# Antibody mutations at the interface with a MIP18 family-like protein

The target is a MIP18 family-like domain-containing protein.

Target sequence: MISKKDVLGELSLVIDPELNINIVDLGLIYDILIDQKKKSVEIVMTLTSPGCPLAIVFDEWVPNAAKKAAGVGEARVNLVWEPVWNPDKISENGKEELGILQ

Starting antibody Fv, numbered sequentially along each chain: VH: QVQLVQSGAEVKKPGSSVKVSCKASGYGATLLNAHWVRQAPGQGLEWIGYIIIGIDYIEYNQKFKDKATITADESTNTAYMELSSLRSEDTAVYYCARSILLALYWGQGTLVTVSS VL: DIQMTQSPSTLSASVGDRVTITCSASSSIWYAHWYQQKPGKAPKLLIYTTSYLASGVPARFSGSGSGTEFTLTISSLQPDDFATYYCHQRYSSPFTFGQGTKVEVK

The two are predicted to dock like this:
């Protein structure tokens, strides 16, 4: 059985090099849609700007990270722009890391 | 805290080139991105371009595409900007900056003076 | 390219005044960022993503806005606040700055 928690764990290892924080703590992951029969996941996520070059990069990095979770055979990114990201989406752990960096 | 330290002021003749360095320093510092911004004397800020070091992505303001060349050395946590074919109107303070959460954190600036 | 136009270009004010600087984007953006610069020094971050104060920035600074109109407000101007202020956008490359607003002693 594919676990949303396991997928999030693997995604938390993906660092946004433009923003200097992992994509889960940054609040870029809006949803993980699991198909247990096909053993596939769809990562519903956003970026902090629409012209970000990382859209192409995350199309590779995010599925590769998600496939490291147990039971995941296929993964893909679904990039969305609603709701618009804002700093309130940053996790409590991410806020602590940013406090240290600042 | 990570700090950006730029190379020292340069005095150059028209037609020459200059390479400005920007090194991230601090315990455990890793430079993941660098922006370059210029400020001509008495003028405002102009964005030149940036590099995202981990993916070798470089983007220029079209105005500076034939003037500036941005590079980085990941092993030394250092970004570089080279200005070619210098003219007197290239005289400015050149800043590097790194982005955290869409915000820029700036180096001290490097004055480049172009005069005959 | 998205142009950022600040108003006013120069503002004369006294300590204790409420100061408001506006920034108009030529097309809609998600956020504006604000920097303070004093002579001979690098710009310093004041506000990111429109309304969030950077670490160590006094509460008298605030930001607001959306779409094409953004404001920086200093509720009660202090001697340390005489400087030039720039708005900035990271929505679309090239990542442009406003032309600056110099806040000077009246």
């Amino acid at each position: 059985m594919i676990s949303k928690k396991d997928v999030l764990g693997e995604l938390s290892l993906v660092i946004d090099p433009e923003l200097n924080i992992n994509i889960v703590d940054l609040g870029l992951i809006y949803d993980i849609l699991i198909d247990q029969k096909k053993k596939s996941v769809e990562i519903v996520m956003t970026l902090t700007s629409p012209g970000c070059p990382l859209a192409i990069v995350f199309d590779e990095w995010v599925p590769n990270a998600a496939k490291k979770a147990a039971g995941v055979g296929e993964a893909r990114v679904n990039l969305v722009w609603e709701p618009v990201w804002n700093p309130d989406k940053i996790s409590e752990n991410g806020k602590e890391e940013l406090g240290i960096l600042q | 805290q990570v700090q950006l330290v730029q190379s020292g002021a340069e005095v150059k003749k028209p037609g020459s080139s200059v390479k400005v360095s920007c090194k991230a320093s601090g315990y455990g510092a890793t430079l993941l991105n660098a922006h370059w911004v210029r400020q001509a004397p008495g003028q405002g800020l102009e964005w030149i371009g940036y590099i995202i070091i981990g993916i070798d992505y470089i983007e220029y303001n079209q105005k500076f595409k034939d003037k500036a060349t941005i590079t980085a050395d990941e092993s030394t946590n250092t970004a570089y900007m080279e200005l070619s074919s210098l003219r007197s109107e290239d005289t400015a303070v050149y800043y590097c900056a790194r982005s955290i959460l869409l915000a820029l954190y700036w180096g001290q600036g490097t004055l480049v003076t172009v005069s005959s | 390219d998205i142009q950022m136009t600040q108003s006013p270009s120069t503002l004369s004010a006294s300590v204790g005044d409420r100061v408001t600087i506006t920034c108009s984007a030529s097309s809609s953006i998600w956020y504006a960022h604000w920097y303070q610069q004093k002579p001979g020094k690098a710009p310093k971050l004041l506000i990111y993503t429109t309304s969030y104060l950077a670490s160590g920035v006094p509460a008298r600074f605030s930001g607001s806005g959306s779409g094409t109109e953004f404001t920086l407000t200093i509720s009660s101007l202090q001697p340390d606040d005489f400087a030039t202020y720039y708005c900035h956008q990271r929505y679309s490359s090239p990542f442009t700055f406003g032309q600056g607003t110099k806040v000077e002693v009246k």

All structures and effects on binding described here are computed predictions, not laboratory measurements.

## The heavy loops and their light-chain neighbours

Trial 1 is H:L102E in CDR-H3, where the leucine rests against L19 and T48 (H: and L: mark the antibody chains, and unprefixed residues are the target's). The mutation is predicted to boost binding, and this design becomes the template, the running best on which later trials build. The glutamate holds no steady contact, so the gain has no direct explanation. The interface may simply settle differently: H:L32 moves from P17 to E18, H:I55 moves from V57 to P17, and L:Y31 reaches V84, although H:N33 loses its hydrogen bond to the P17 backbone.

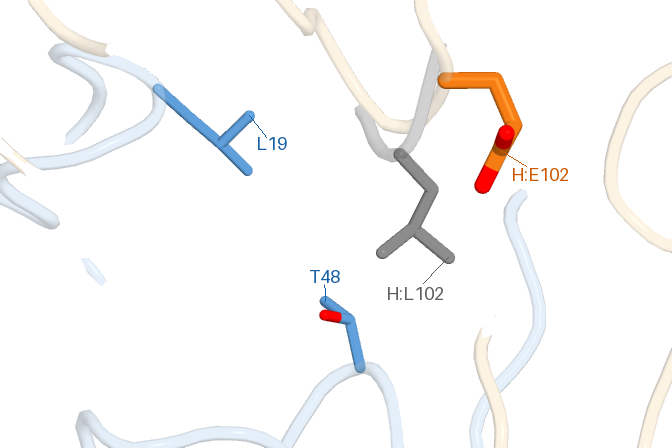
H:L102E beside L19 and T48, with the old side chain gray, the new one orange and target residues blue. In every panel, a dashed line is a polar contact in that particular model; some don't hold up in repeat predictions, and the text doesn't count them.

Trial 2 combines H:L32N + L:W30Y + L:Y52S. The leucine lies along E18, L19 and N20, the tryptophan covers S49, P50, W81 and V84, and the tyrosine meets P87 and hydrogen-bonds to D88. Together they are predicted to diminish binding. The asparagine only grazes its loop, the new tyrosine misses W81, and the serine holds nothing steadily. Lost surface coverage is a likely cause, though no single mutation can be blamed.

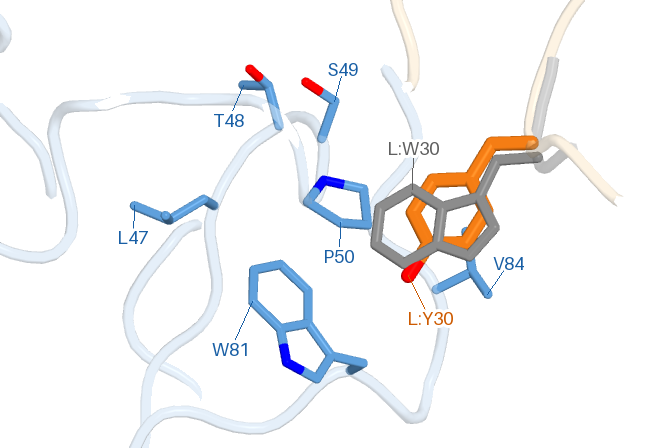
L:W30Y near S49, P50, W81 and V84.

Trial 3, H:L32P + L:Y31F + L:Y52K, changes the same leucine and the tyrosine at P87 and D88, along with L:Y31, which touches V84 and hydrogen-bonds to the W85 backbone. Predicted binding is greatly diminished. No reliable bound structure emerges, so there are no new contacts to read, but both tyrosine hydroxyls are gone, which may matter.

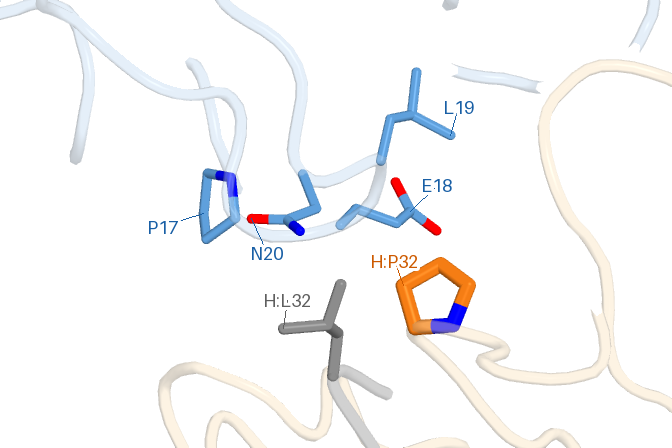
H:L32P beside the target loop from P17 to N20.

## CDR-H1

Trial 4 makes H:G28R, at a glycine with no steady target contact. Predicted binding is essentially unchanged, and the template stays. The arginine forms a salt bridge with E97, but an exposed charge pair may gain little over leaving both partners in water.

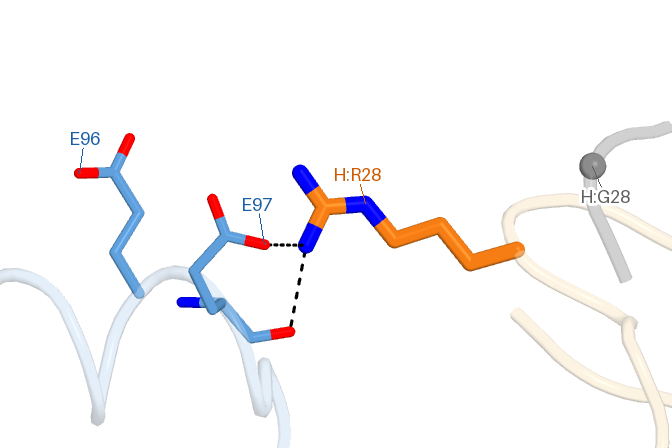
H:G28R near E96 and E97, with the old binder laid onto the new pose.

Trial 5 tests H:L32P alone, replacing the leucine along E18, L19 and N20. It is predicted to boost binding and becomes the template. Proline keeps E18 and N20 but gives up L19. Its ring might steady the backbone, though the contacts do not account for the gain. This result points to the light-chain mutations as the likelier trouble in trial 3.

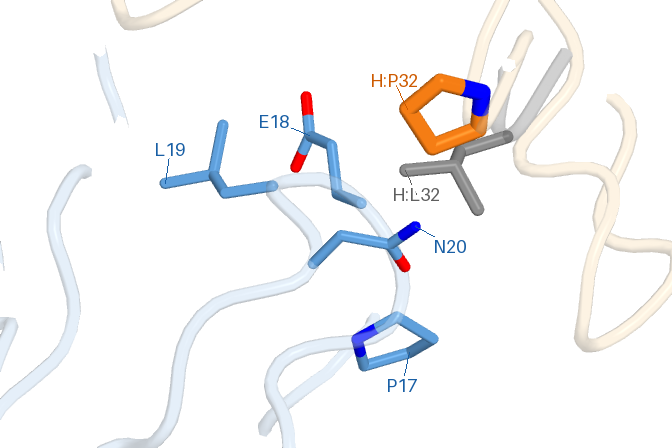
H:L32P next to P17, E18, L19 and N20.

In trial 6, H:N33F replaces an asparagine that touches E18 and hydrogen-bonds to its backbone. The mutation is predicted to diminish binding sharply. Phenylalanine still touches E18 but cannot make the hydrogen bond, and H:I52 loses contact with E18. The site probably needs a compact polar partner for the target's backbone.

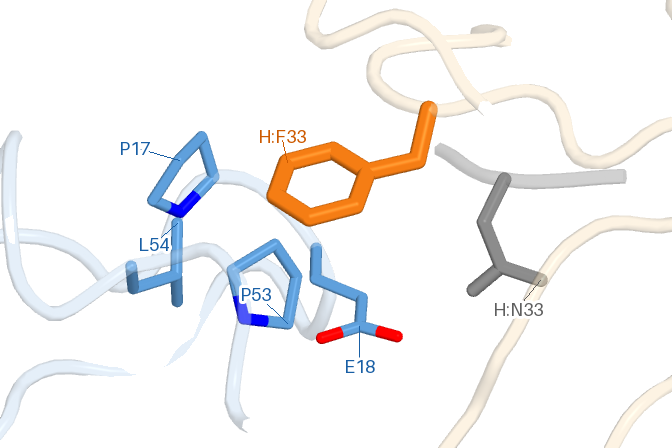
H:N33F among P17, E18, P53 and L54.

## CDR-H2 and the surrounding loops

Trial 7 is H:I55Y + L:Y52R + L:R90V. The isoleucine contacts P17 and W61, the tyrosine holds P87 and D88, and the arginine brushes S49. The set is predicted to diminish binding greatly. Yet the new contacts look plausible: H:Y55 adds V57, L:R52 keeps P87 and forms a salt bridge with D88, and the L:V90 backbone hydrogen-bonds to S49. They do not explain the loss, a reminder that added contacts need not mean a better design.

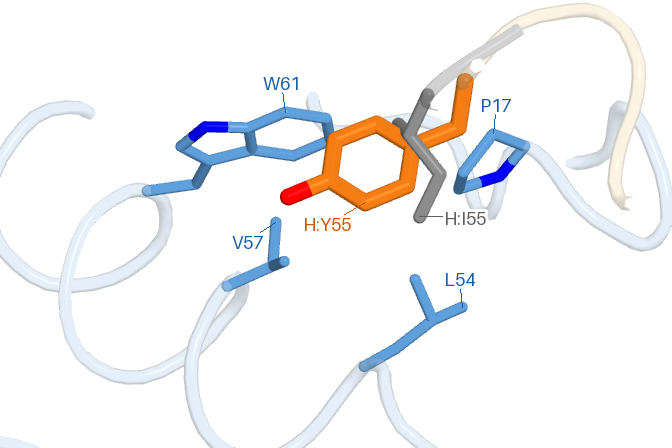
H:I55Y near P17, L54, V57 and W61.

Trial 8, L:S51N, changes a CDR-L2 serine that has no steady partner on the target. No appreciable change in binding is predicted, and the serine stays. Asparagine finds no partner either, as might be expected of a position outside the interface.

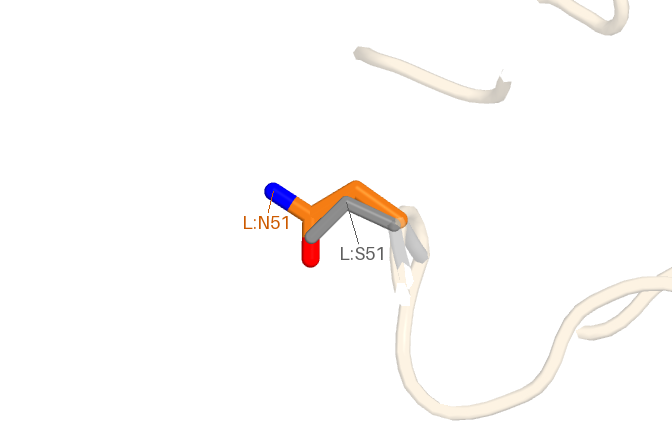
L:S51N, with no target residue close enough to be drawn.

Trial 9 makes H:P32F, where proline sits against E18 and N20. Predicted binding holds about level, so proline remains. Phenylalanine keeps only N20, while L:W30 picks up T48. The position seems to tolerate nonpolar side chains of quite different shapes.

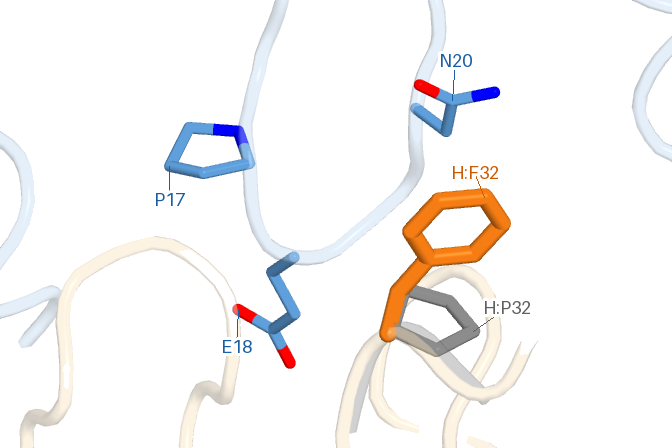
H:P32F beside P17, E18 and N20.

Trial 10 alters CDR-H2 with H:Y50R + H:I55V + H:Y57E. H:Y50 lightly touches E18 and P53, H:I55 meets P17 and W61, and H:Y57 lies on P53. This combination is predicted to diminish binding. The arginine forms a salt bridge with E18, both new charged residues contact P53, and valine keeps the isoleucine's partners. Charges may suit the nonpolar P53 ring less well than tyrosines do, but the individual effects cannot be separated.

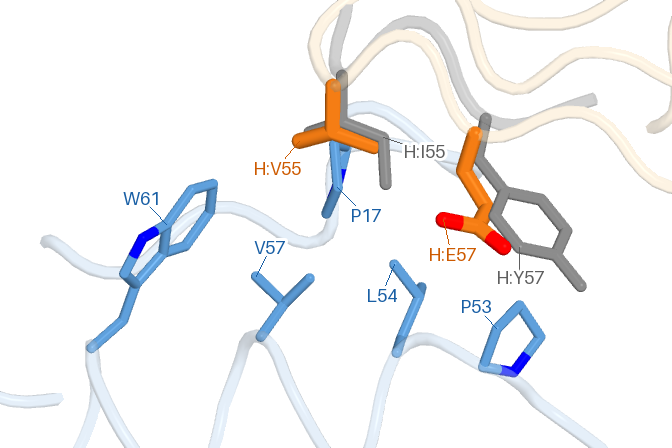
H:I55V + H:Y57E near P17, P53, V57 and W61.

Trial 11 is H:I52Y, at an isoleucine nestled against P17 and E18. A steep loss is predicted: binding is greatly diminished. Tyrosine hydrogen-bonds to E18 and reaches P53, but it and H:I55 both leave P17, and H:N33 loses its bond to the E18 backbone. The larger ring probably displaces this loop, breaking the same bond that was lost in trial 6.

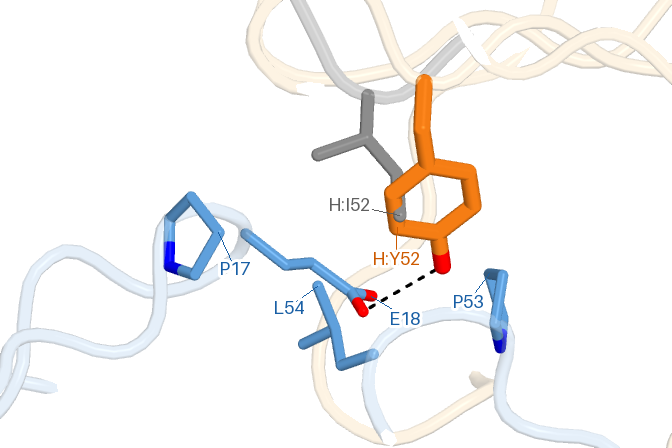
H:I52Y among P17, E18, P53 and L54.

## CDR-H1, CDR-H3 and the tryptophan of CDR-L1

Trial 12 brings H:T30I + H:P32L + L:S93A. The threonine skims N20, the proline touches E18 and N20, and the serine has no steady contact. The trio is predicted to diminish binding. Leucine regains L19, while isoleucine and alanine hold nothing steadily. Undoing trial 5 may contribute, though the other mutations could too.

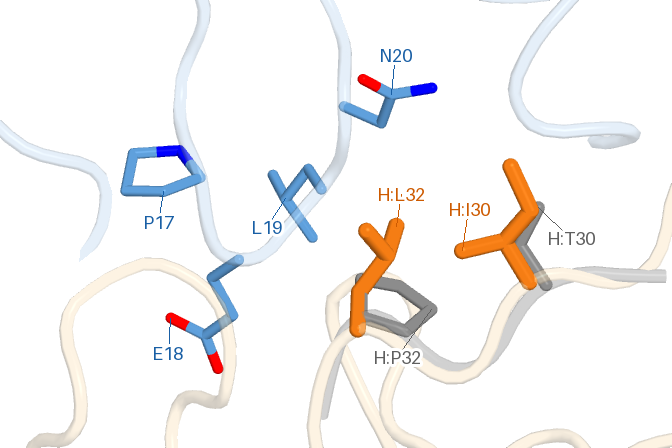
H:P32L + H:T30I beside the loop from P17 to N20.

Trial 13, H:S99G, strips the side chain from a CDR-H3 serine in faint contact with L19. Binding is predicted to diminish. Glycine only grazes E18, so the contacts say little. Its added flexibility may loosen the loop.

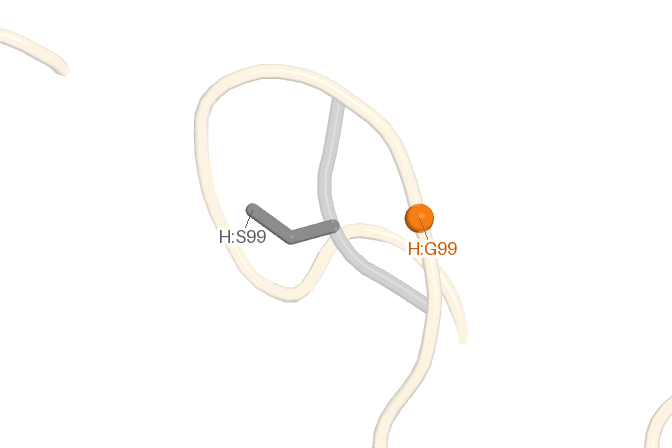
H:S99G, with no target residue close enough to be drawn.

Trial 14 joins H:G28R + H:P32L + H:E102D. Neither the glycine nor the glutamate has a steady contact, and the proline meets E18 and N20. Together they are predicted to boost binding, and all are carried into the new template. Arginine has no steady partner, leucine regains L19, and aspartate brushes T48 and S49. Nearby, H:R98 now hydrogen-bonds to the backbone of the target's L101, and H:I100 contacts that residue.

This new hold near the target's C-terminus could explain the gain. Since H:G28R was neutral earlier and proline had beaten leucine, the aspartate is a tempting cause, but it is never tested alone.

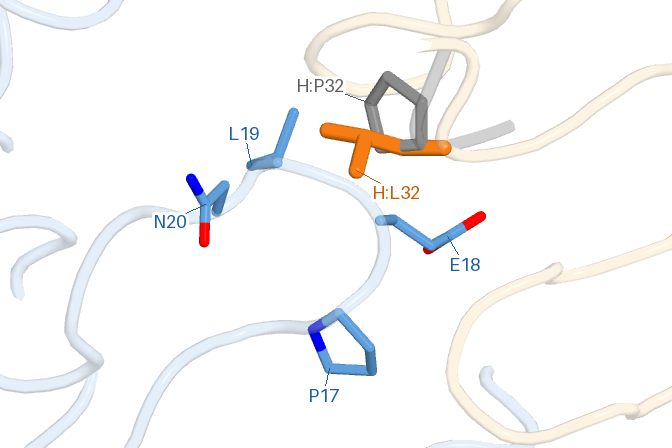
H:P32L next to P17, E18, L19 and N20.

Trial 15 makes L:W30I, at the tryptophan spanning S49, P50, W81 and V84. The mutation is predicted to diminish binding. Isoleucine keeps only P50 and V84, and both H:R98 and H:I100 let go of the target's L101. The broad indole ring probably bridges these target loops and helps set the overall pose.

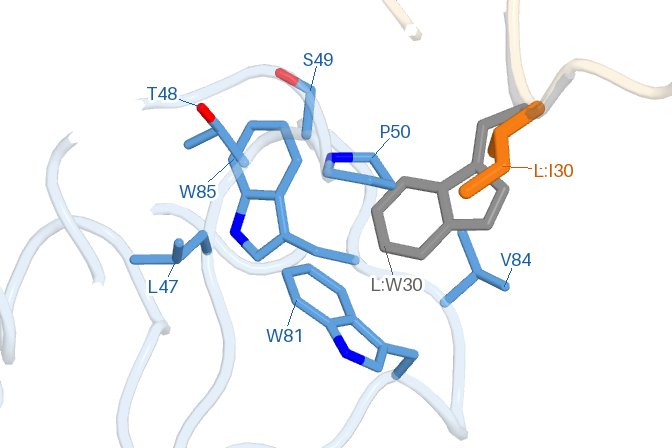
L:W30I near S49, P50, W81 and V84.

Trial 16 is H:I100G + H:Y105I + L:W30V. H:I100 contacts the target's L19 and L101, H:Y105 skims Q102, and the tryptophan covers the same patch as before. These mutations are predicted to diminish binding severely. Glycine merely brushes L19, the new isoleucine has no steady partner, valine just reaches V84, and the H:R98 hydrogen bond disappears. Shrinking these side chains together likely removes too much nonpolar contact.

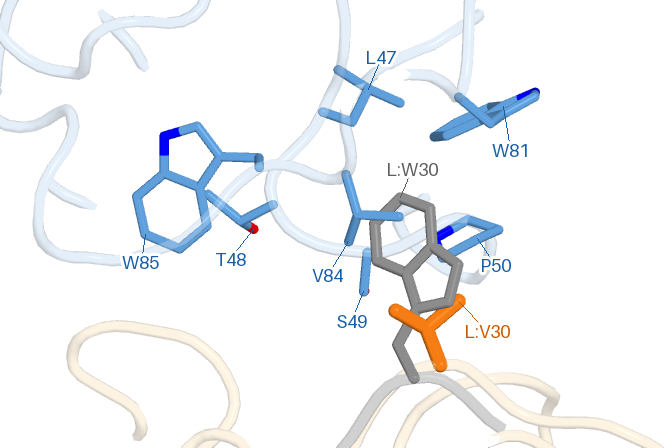
L:W30V near S49, P50, W81 and V84.

Trial 17, H:S99L, enlarges the serine that lightly touches E18 and L19. The prediction is diminished binding. Leucine presses against both residues, but H:L32 loses L19. With glycine also unfavorable, serine may be small enough to avoid crowding while still supporting the loop's shape.

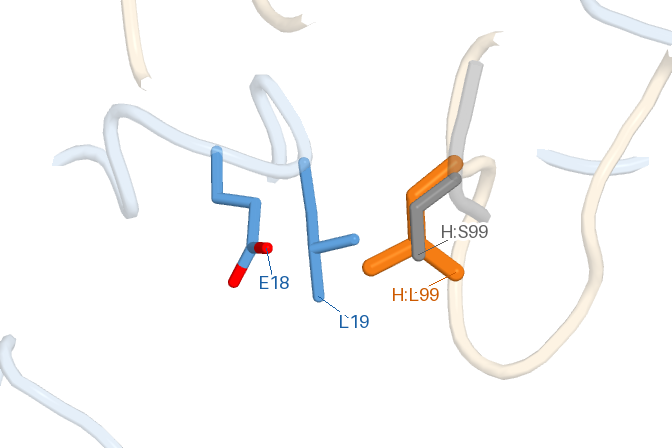
H:S99L beside E18 and L19.

## The resulting interface

The best design is the template from trial 14. It differs from the start only by H:G28R + H:L102D, has a confidently modelled interface, and is predicted to bind far better.

Its sequence: VH: QVQLVQSGAEVKKPGSSVKVSCKASGYRATLLNAHWVRQAPGQGLEWIGYIIIGIDYIEYNQKFKDKATITADESTNTAYMELSSLRSEDTAVYYCARSILDALYWGQGTLVTVSS VL: DIQMTQSPSTLSASVGDRVTITCSASSSIWYAHWYQQKPGKAPKLLIYTTSYLASGVPARFSGSGSGTEFTLTISSLQPDDFATYYCHQRYSSPFTFGQGTKVEVK

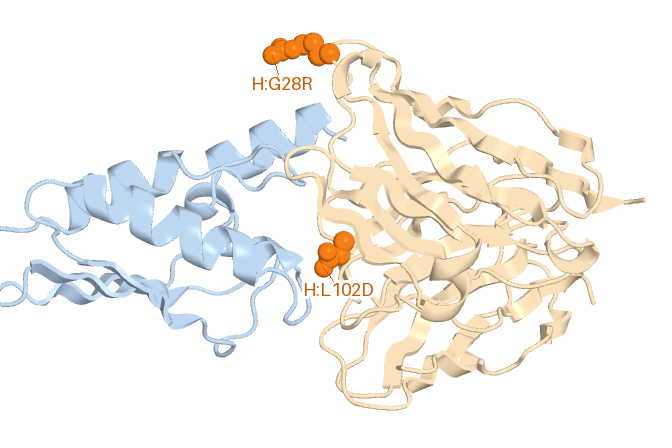
The whole final complex, with the target pale blue, the binder pale orange and side chains that differ from the start as orange spheres.

Around the target's P17 to N20 loop, the predictions favor a compact hydrogen-bonding asparagine at H:33 for the E18 backbone, isoleucine at H:52, a nonpolar residue at H:32 and a small serine at H:99. They favor keeping H:I55 against W61 and tyrosines at H:50 and H:57 against P53, though that evidence comes only from combined mutations.

On the other side, they favor tryptophan at L:30 across S49, P50, W81 and V84. Tyrosines at L:31 and L:52, bonding to the W85 backbone and D88, also appear worth keeping. In CDR-H3, the best model has nonpolar H:I100 against the target's L19 and L101, H:L101 against W85, I90 and L98, and H:R98 bonding to the target's backbone, with an acidic residue favored over leucine at H:102.

The predictions argue against aromatic bulk at H:33 or H:52, shrinking L:W30, and replacing H:S99 with glycine or leucine. They also give little reason to chase salt bridges: those made with E97, D88 and E18 bring no predicted gain in the trials where they appear.